Refining a minibinder against an sce7726 family protein

The target was a bacterial protein of the sce7726 family, possibly just one domain of it. Its site combined a helical surface with neighbouring strands and loops, and the binder was an 81-residue miniprotein.

Target sequence: MKSLYNYLKKSYRNEYFYKNTILNKLLRGRHSINTTTALSEMPIGKSIADFILLNGKGVVYEIKTELDKLDRLDNQINDYYEVFNYVVVITNDKHLNKVMARYKDTTVGILVLTTRNTLSEVQKPKENNSLLNTKAMYNFLRKEERKRVIAQNHM

Starting binder: MDLFEFFEKNGNVGNSEEELIFLKNLKKYMEEEGFDKKTIKKVEEMIEKAEEAVEKGEEISPSDMTQVLTAVLISYLRKEQ

Here is the predicted structure of the unmutated complex.
């Protein structure tokens, strides 16, 4: 019992540090650290967005680790586009070919976290207004849990 | 009342007429809560577009609405910091 609990706690903490490391790279390299508000683990429709970065516009970032399956990725991206008009997938070398096969030449941005621990832009995100749904936006703003999750670049 | 409670109580809208009423209530809420004038003006402009859409029996633009509501969210989060 204790060892399973400790394993689960450590695994959650490692994923948390992994994703926050990526957030810090985004804020330092691609967004202004002083003018950007980051929201983490935010429900959008039936999905949970890893990060939403707000600075005049909203950009949703979905992070796929090497251990993740990509089965739900289409549904996640469609959910995100109902509320925000920029969506970026952050992938890795293992999944890059599959992500490119699905999203190359779409509005979806594609970043790769390289083995050298750098974010490389493979495809720039483009504005996509085609799926925006006002009801989805109302639902996004109504959920109480969003009050509790405010990411800062100094966490 | 915070912004998310406002949406919980007022954001169950099903048509453009109800969306217009929601926008008018949102403007009043924002004025009472001391939102910046620039963001309130964006909501005022959206109300005008919504009035035209309702008069013509048309849908209020989801792109315009989402952009305005995103601006309100950003303004609110900056206020709370």
């Amino acid at each position: 019992m204790k060892s399973l609990y400790n394993y689960l706690k450590k695994s959650y903490r490692n994923e948390y540090f992994y994703k926050n490391t990526i957030l810090n790279k985004l804020l330092r390299g691609r967004h202004s650290i002083n003018t950007t508000t980051a929201l983490s683990e935010m429900p959008i429709g039936k999905s949970i967005a890893d990060f939403i970065l707000l600075n005049g516009k909203g950009v949703v970032y979905e992070i796929k680790t090497e251990l993740d399956k990509l089965d739900r990725l289409d549904n996640q991206i469609n959910d995100y586009y109902e509320v925000f008009n920029y969506v970026v997938v952050i992938t890795n070398d293992k999944h890059l070919n599959k992500v490119m096969a699905r999203y190359k030449d779409t509005t979806v941005g594609i970043l790769v976290l390289t083995t050298r621990n750098t974010l490389s832009e493979v495809q720039k995100p483009k504005e996509n207004n085609s799926l925006l749904n006002t009801k989805a936006m109302y639902n996004f703003l109504r959920k109480e849990e969003r009050k509790r999750v405010i990411a800062q670049n100094h966490m | 009342m915070d912004l998310f409670e406002f949406f919980e109580k007022n954001g169950n809208v099903g048509n453009s007429e109800e969306e217009l009423i929601f926008l008018k209530n949102l403007k009043k809420y924002m004025e009472e809560e001391g939102f910046d004038k620039k963001t309130i003006k964006k909501v005022e402009e959206m109300i005008e577009k919504a009035e035209e859409a309702v008069e013509k029996g048309e849908e209020i633009s989801p792109s315009d609405m989402t952009q305005v509501l995103t601006a309100v969210l950003i303004s609110y989060l900056r206020k709370e910091q």

At the start, the binder's first, second and fourth helices lay against the target's Thr134, Met137, Tyr138, Leu141 and Arg142. The fourth also reached the target's strand residues Thr37, Leu39 and Leu54. All structures and binding effects here came from a prediction model and are presumably sensible estimates, but none was measured. Mutations always refer to the binder, and each step was built on, and compared with, the best design so far.

1. With Ser75→Ala + Lys79→Met, the binder was predicted to grip about as tightly as the starting design. Neither fourth-helix position held a steady contact with the target before or after, which probably explains the indifference. The starting design stayed.

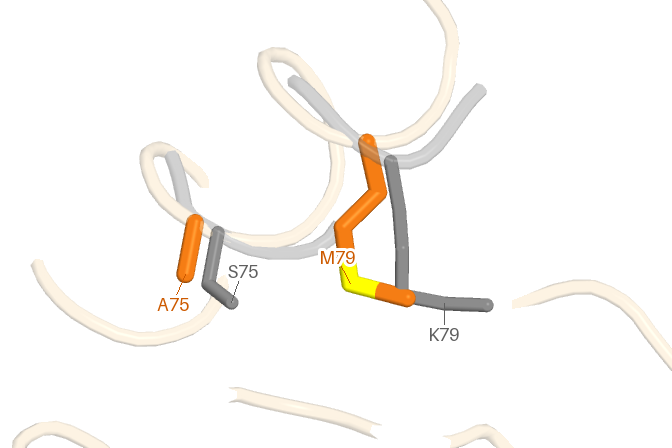
Ser75→Ala + Lys79→Met, with old side chains gray and new ones orange; target residues, blue in these close-ups, are too distant to appear here. The close-ups each come from a single predicted structure, whose polar contacts are dashed; some don't hold up in repeat predictions, and the text doesn't count them.

2. For Val13→Asn + Phe22→Leu, predicted affinity was about level. Loop residue 13 and second-helix residue 22 both still rested against the target's Tyr138, so that ring apparently did not need an aromatic partner at 22. Neither mutation was kept.

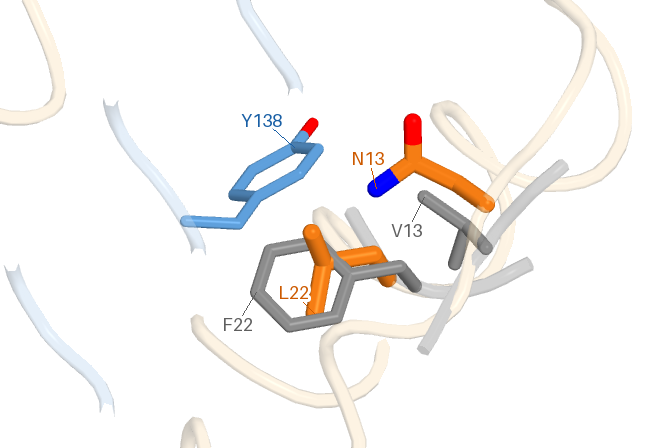
Val13→Asn + Phe22→Leu beside the target's Tyr138.

3. Asn15→Ser + Thr66→Asn was predicted to be neutral for binding. Loop residue 15 had no steady contact either way. In the fourth helix, Asn66 retained threonine's packing on the target's Leu132 and Met137 and added a hydrogen bond to the Val83 backbone. Packing gains and losses elsewhere may have balanced out, and the pair was dropped.

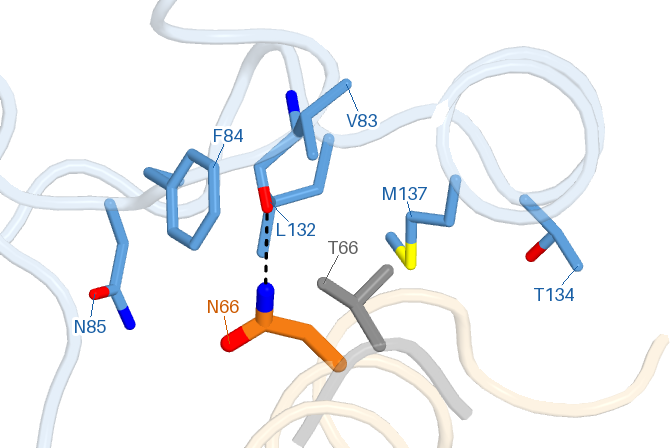
Thr66→Asn among the target's Val83, Leu132 and Met137.

4. Once Asp2→Gly + Glu8→Ile was made, the modelled grip became far looser, and both were discarded. Ile8, in the first helix, packed against the target's Arg142, which glutamate had only grazed. Residue 2, near the chain's start, made no steady contact. These contacts did not explain the loss.

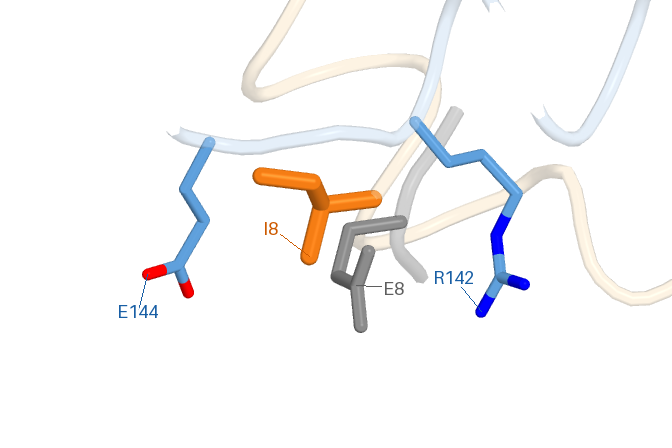
Glu8→Ile near the target's Arg142 and Glu144.

5. For Glu5→Asp + Thr66→Met, predicted affinity rose, and both were carried forward. The long, flexible methionine kept the target's Leu132 and Met137 and also reached Phe84 and Asn85, while the binder's Pro62 and Met65 gained packing. First-helix residue 5 had no steady contact, so the broader packing was the likelier cause, though it was not tested alone.

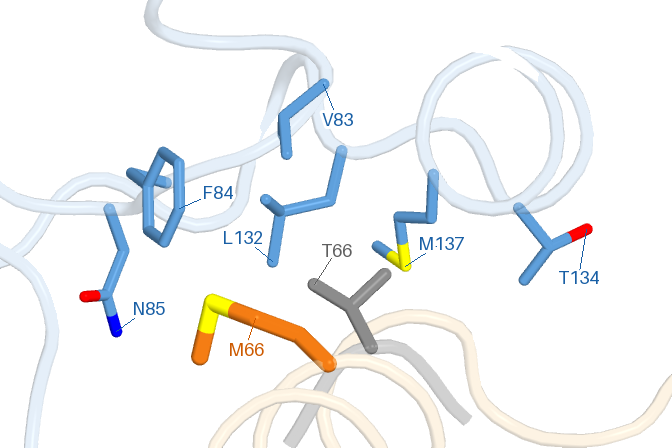
Thr66→Met with the target's Phe84, Asn85, Leu132 and Met137.

6. Asp2→Ser + Asn10→Leu was predicted to be highly detrimental and was set aside. Leu10 gave the first helix a new contact with the target's Thr134, but the binder sat in a different pose. Replacing Asp2 had now accompanied two large losses, hinting at a role in the binder's own structure, since it had no steady target contact.

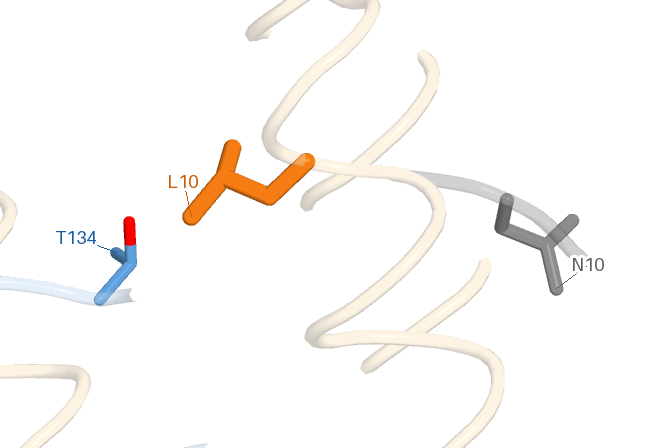
Asn10→Leu by the target's Thr134, with the old binder laid onto the new pose.

7. With Gly11→Glu + Glu19→Ile, the binder was expected to grip more loosely, so neither was kept. Second-helix Glu19 had packed on the target's Tyr138 and hydrogen-bonded to it; isoleucine, with no polar tip, merely brushed Thr134. Loop residue 11 also lost its faint contacts. The missing hydrogen bond was a plausible cause.

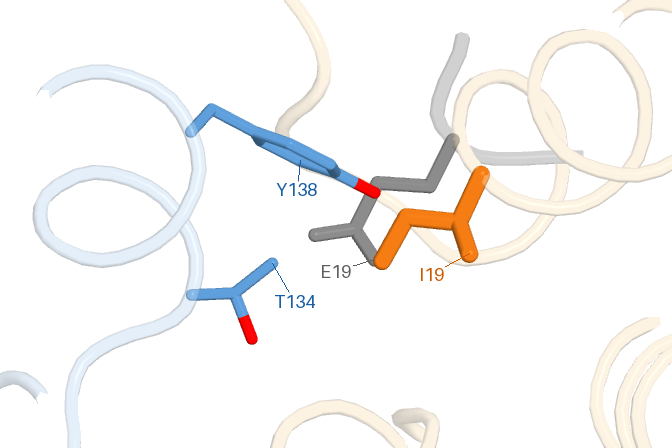
Glu19→Ile beside the target's Thr134 and Tyr138.

8. For Glu8→Arg + Glu19→Lys + Met66→Asn, predicted affinity fell sharply, and the set was dropped. Arg8 gained a hydrogen bond to the target's Arg142 backbone, but Lys19 lost the bond to Tyr138, and Asn66 gave up Phe84 and Asn85. Lysine cannot accept a hydrogen bond as glutamate does, although three simultaneous mutations left the blame uncertain.

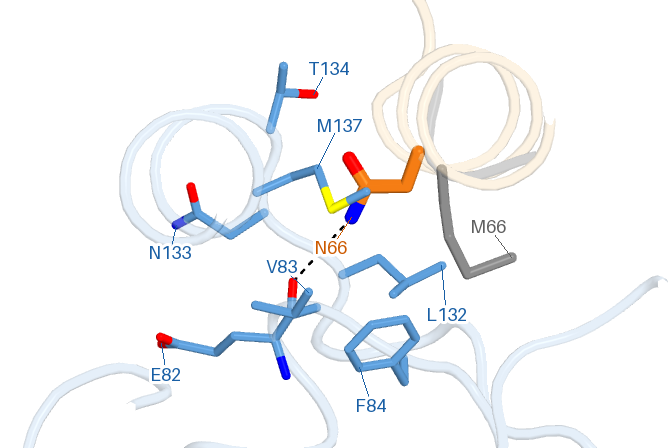
Met66→Asn among the target's Phe84, Leu132 and Met137.

9. Phe7→Tyr + Pro62→Ser + Ser63→Asn was predicted to be neutral and was not adopted. Tyrosine kept the first helix's aromatic packing on the target's Tyr138, Leu141 and Arg142. In the fourth helix, Ser62 still met the target's Leu132, and Asn63 made only glancing contacts.

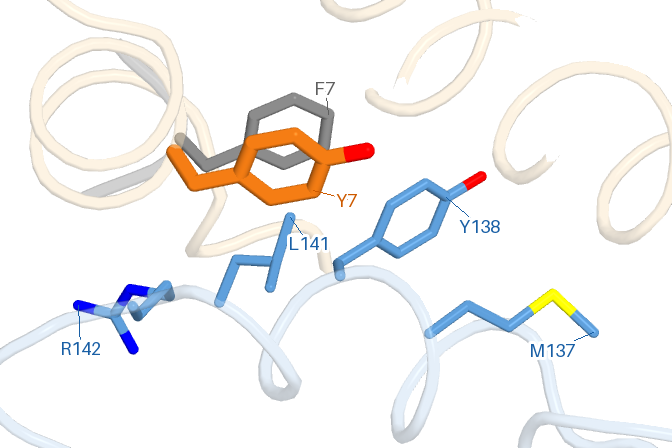
Phe7→Tyr against the target's Tyr138, Leu141 and Arg142.

10. After Asn12→Phe + Met66→Leu, the modelled grip was about as tight as before, and the best design so far stood. Leucine covered the same target residues as methionine, suggesting that either hydrophobic side chain suited this spot. Loop residue 12 still only skimmed the target's Arg142.

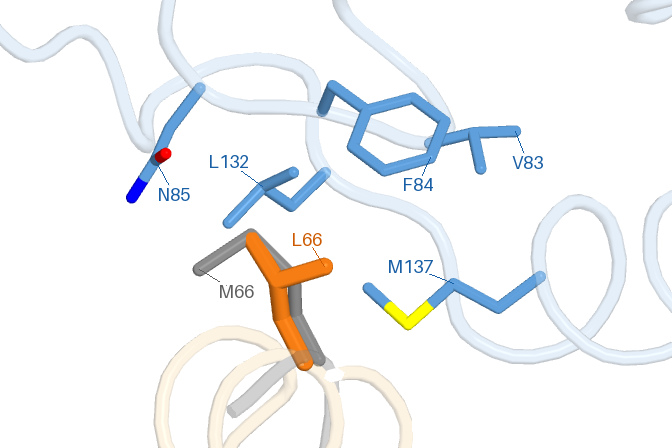
Met66→Leu with the target's Phe84, Asn85, Leu132 and Met137.

11. For Asn12→Glu + Arg78→Phe, predicted affinity dropped steeply, so both were discarded. Glu12 formed a salt bridge with the target's Arg142. In the fourth helix, Arg78 had hydrogen-bonded to the target's Thr35 backbone, whereas phenylalanine found no steady partner. The bulky ring may have suited this polar edge poorly, but the contacts did not settle the cause.

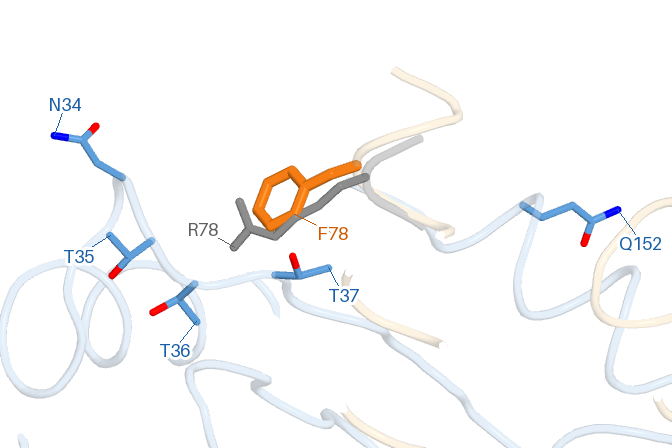
Arg78→Phe near the target's Thr35, Thr36 and Thr37.

12. Phe7→Tyr + Leu73→Asn was predicted to harm binding greatly and was dropped. Fourth-helix Leu73 had packed between the target's Leu54 and Leu141. Now the pose changed, and both new residues met the target's Asn20 instead. Since Tyr7 had been tolerated in step 9, putting a polar amide on that hydrophobic patch was the likelier problem.

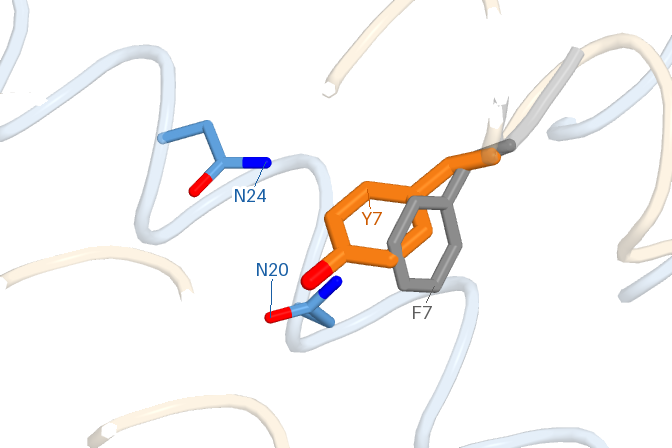
Phe7→Tyr near the target's Asn20 and Asn24, with the old binder laid onto the new pose.

13. Once Ile74→Gln + Arg78→Ile was made, the binder was predicted to grip more tightly, and both were kept. Fourth-helix Ile74 had simply packed on the target's Leu54 and Gly56. Glutamine, whose amide both donates and accepts, hydrogen-bonded to the target's Thr37 and to the backbones of Thr35, Leu54 and Gly56. The binder's Leu73 also reached the target's Phe140. These gains probably outweighed losing Arg78's bond, as Ile78 only grazed the target's Thr37.

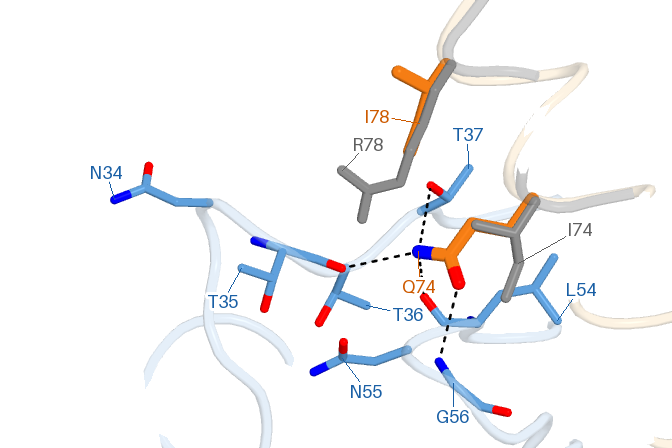
Ile74→Gln + Arg78→Ile by the target's Thr35, Thr37, Leu54 and Gly56.

14. For Glu8→Arg + Phe22→Leu + Met66→Asn, predicted affinity went up, and all three were carried forward. Arg8 hydrogen-bonded to the target's Arg142 and Lys143 backbones, and Leu22 stayed on Tyr138. Asn66 traded Phe84 packing for hydrogen bonds to the target's Asn85 and Val83 backbone. No single mutation could take the credit. Still, Arg8 and Asn66 had both appeared in step 8, which cast suspicion on Lys19 there, although the background differed.

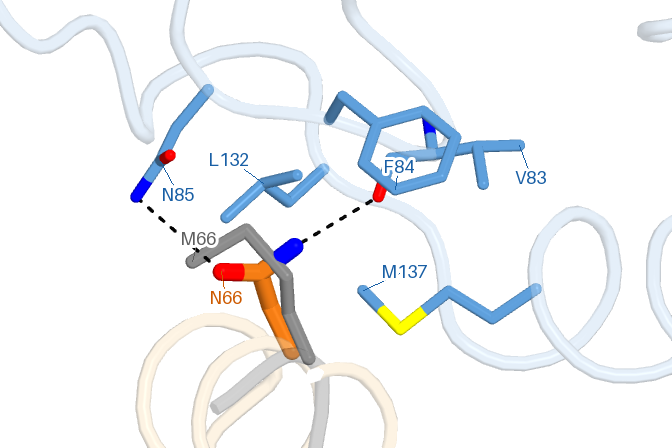
Met66→Asn among the target's Val83, Asn85, Leu132 and Met137.

15. Asn12→Asp + Leu77→Val was predicted to be neutral and was not kept. Asp12 stayed at the fringe of the target's Arg142. In the fourth helix, valine preserved leucine's contacts with the target's Thr37 and Leu39 and added Val149, so a smaller hydrophobic residue seemed sufficient.

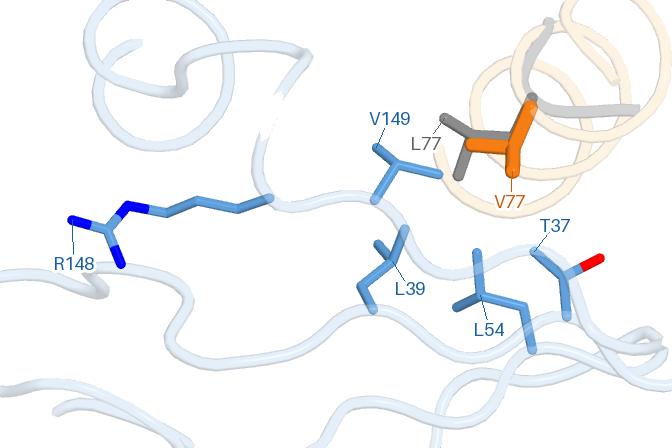
Leu77→Val with the target's Thr37, Leu39 and Val149.

16. With Val13→Ala + Gln74→Ile, the modelled grip loosened, and the pair was discarded. Isoleucine packed on the target's Leu54 and Gly56 but made none of glutamine's hydrogen bonds, supporting the reading of step 13. The shorter Ala13 also nearly lost the target's Tyr138, and the binder's Ser63 and Met65 lost packing, so the cost may have been shared.

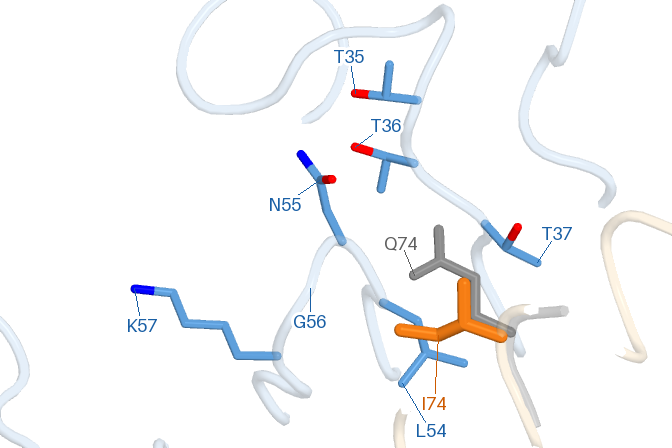
Gln74→Ile by the target's Thr35, Thr37, Leu54 and Gly56.

17. For Gly11→Leu + Glu19→Leu, predicted affinity fell a long way, and neither was kept. Leu11 made a backbone hydrogen bond to the target's Tyr138, but Leu19 lost glutamate's bonds to Thr134 and Tyr138 and only packed on Thr134. The binder's Pro62 and Met65 lost contacts too. Every replacement of Glu19 had accompanied a loss, though never as a lone mutation.

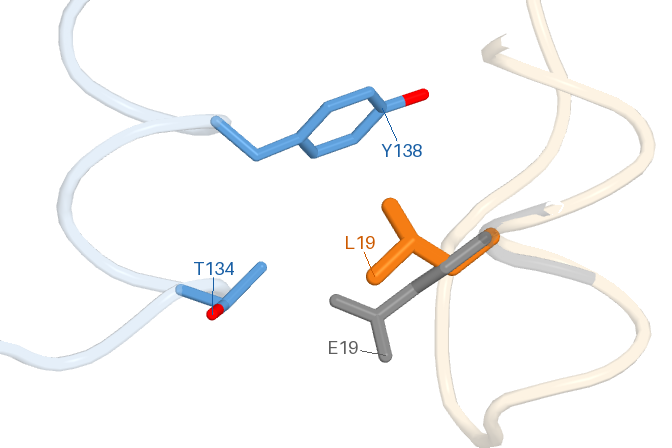
Glu19→Leu beside the target's Thr134 and Tyr138.

The best design overall came from step 14 and differed from the start by Glu5→Asp + Glu8→Arg + Phe22→Leu + Thr66→Asn + Ile74→Gln + Arg78→Ile. It was predicted to bind far better than the start, with a confidently modelled interface.

Final binder: MDLFDFFRKNGNVGNSEEELILLKNLKKYMEEEGFDKKTIKKVEEMIEKAEEAVEKGEEISPSDMNQVLTAVLQSYLIKEQ

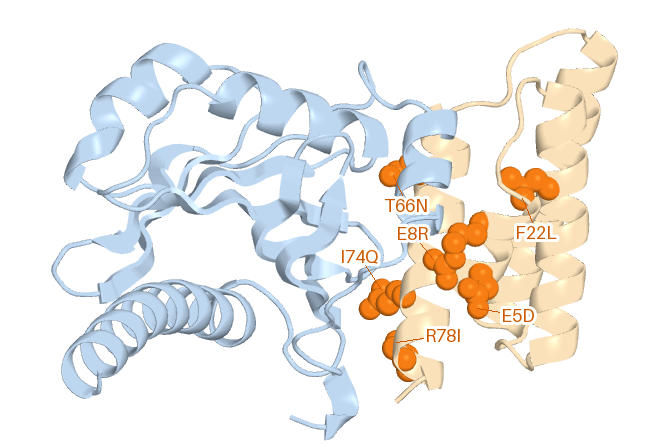
The final complex, with the target pale blue, the binder pale orange and side chains that differ from the start as orange spheres.

Against this target, the predictions favored a hydrophobic core ringed by well-placed hydrogen bonds. The binder's Phe4, Met65, Leu69 and Leu73, with an aromatic ring at 7, covered the target's Met137, Tyr138, Leu141 and Leu54. Leucine or phenylalanine served at 22, and leucine or valine at 77.

Around that core, the predictions favored Glu19 for the target's Thr134 and Tyr138, Gln74 for its Thr37 and nearby backbone, and, in combination, Arg8 for its Arg142 and Lys143 backbone. Position 66 accommodated either methionine or leucine packing against the target's Phe84 and Asn85, or asparagine bonding to Val83 and Asn85.

The changes to avoid, each seen only alongside other mutations, were a polar residue at 73, hydrophobic or positive residues at 19, a return to isoleucine at 74, and replacing Asp2 or Gly11. The pairing of Glu12 with Phe78 was also disfavored, showing that a new salt bridge did not ensure better predicted binding.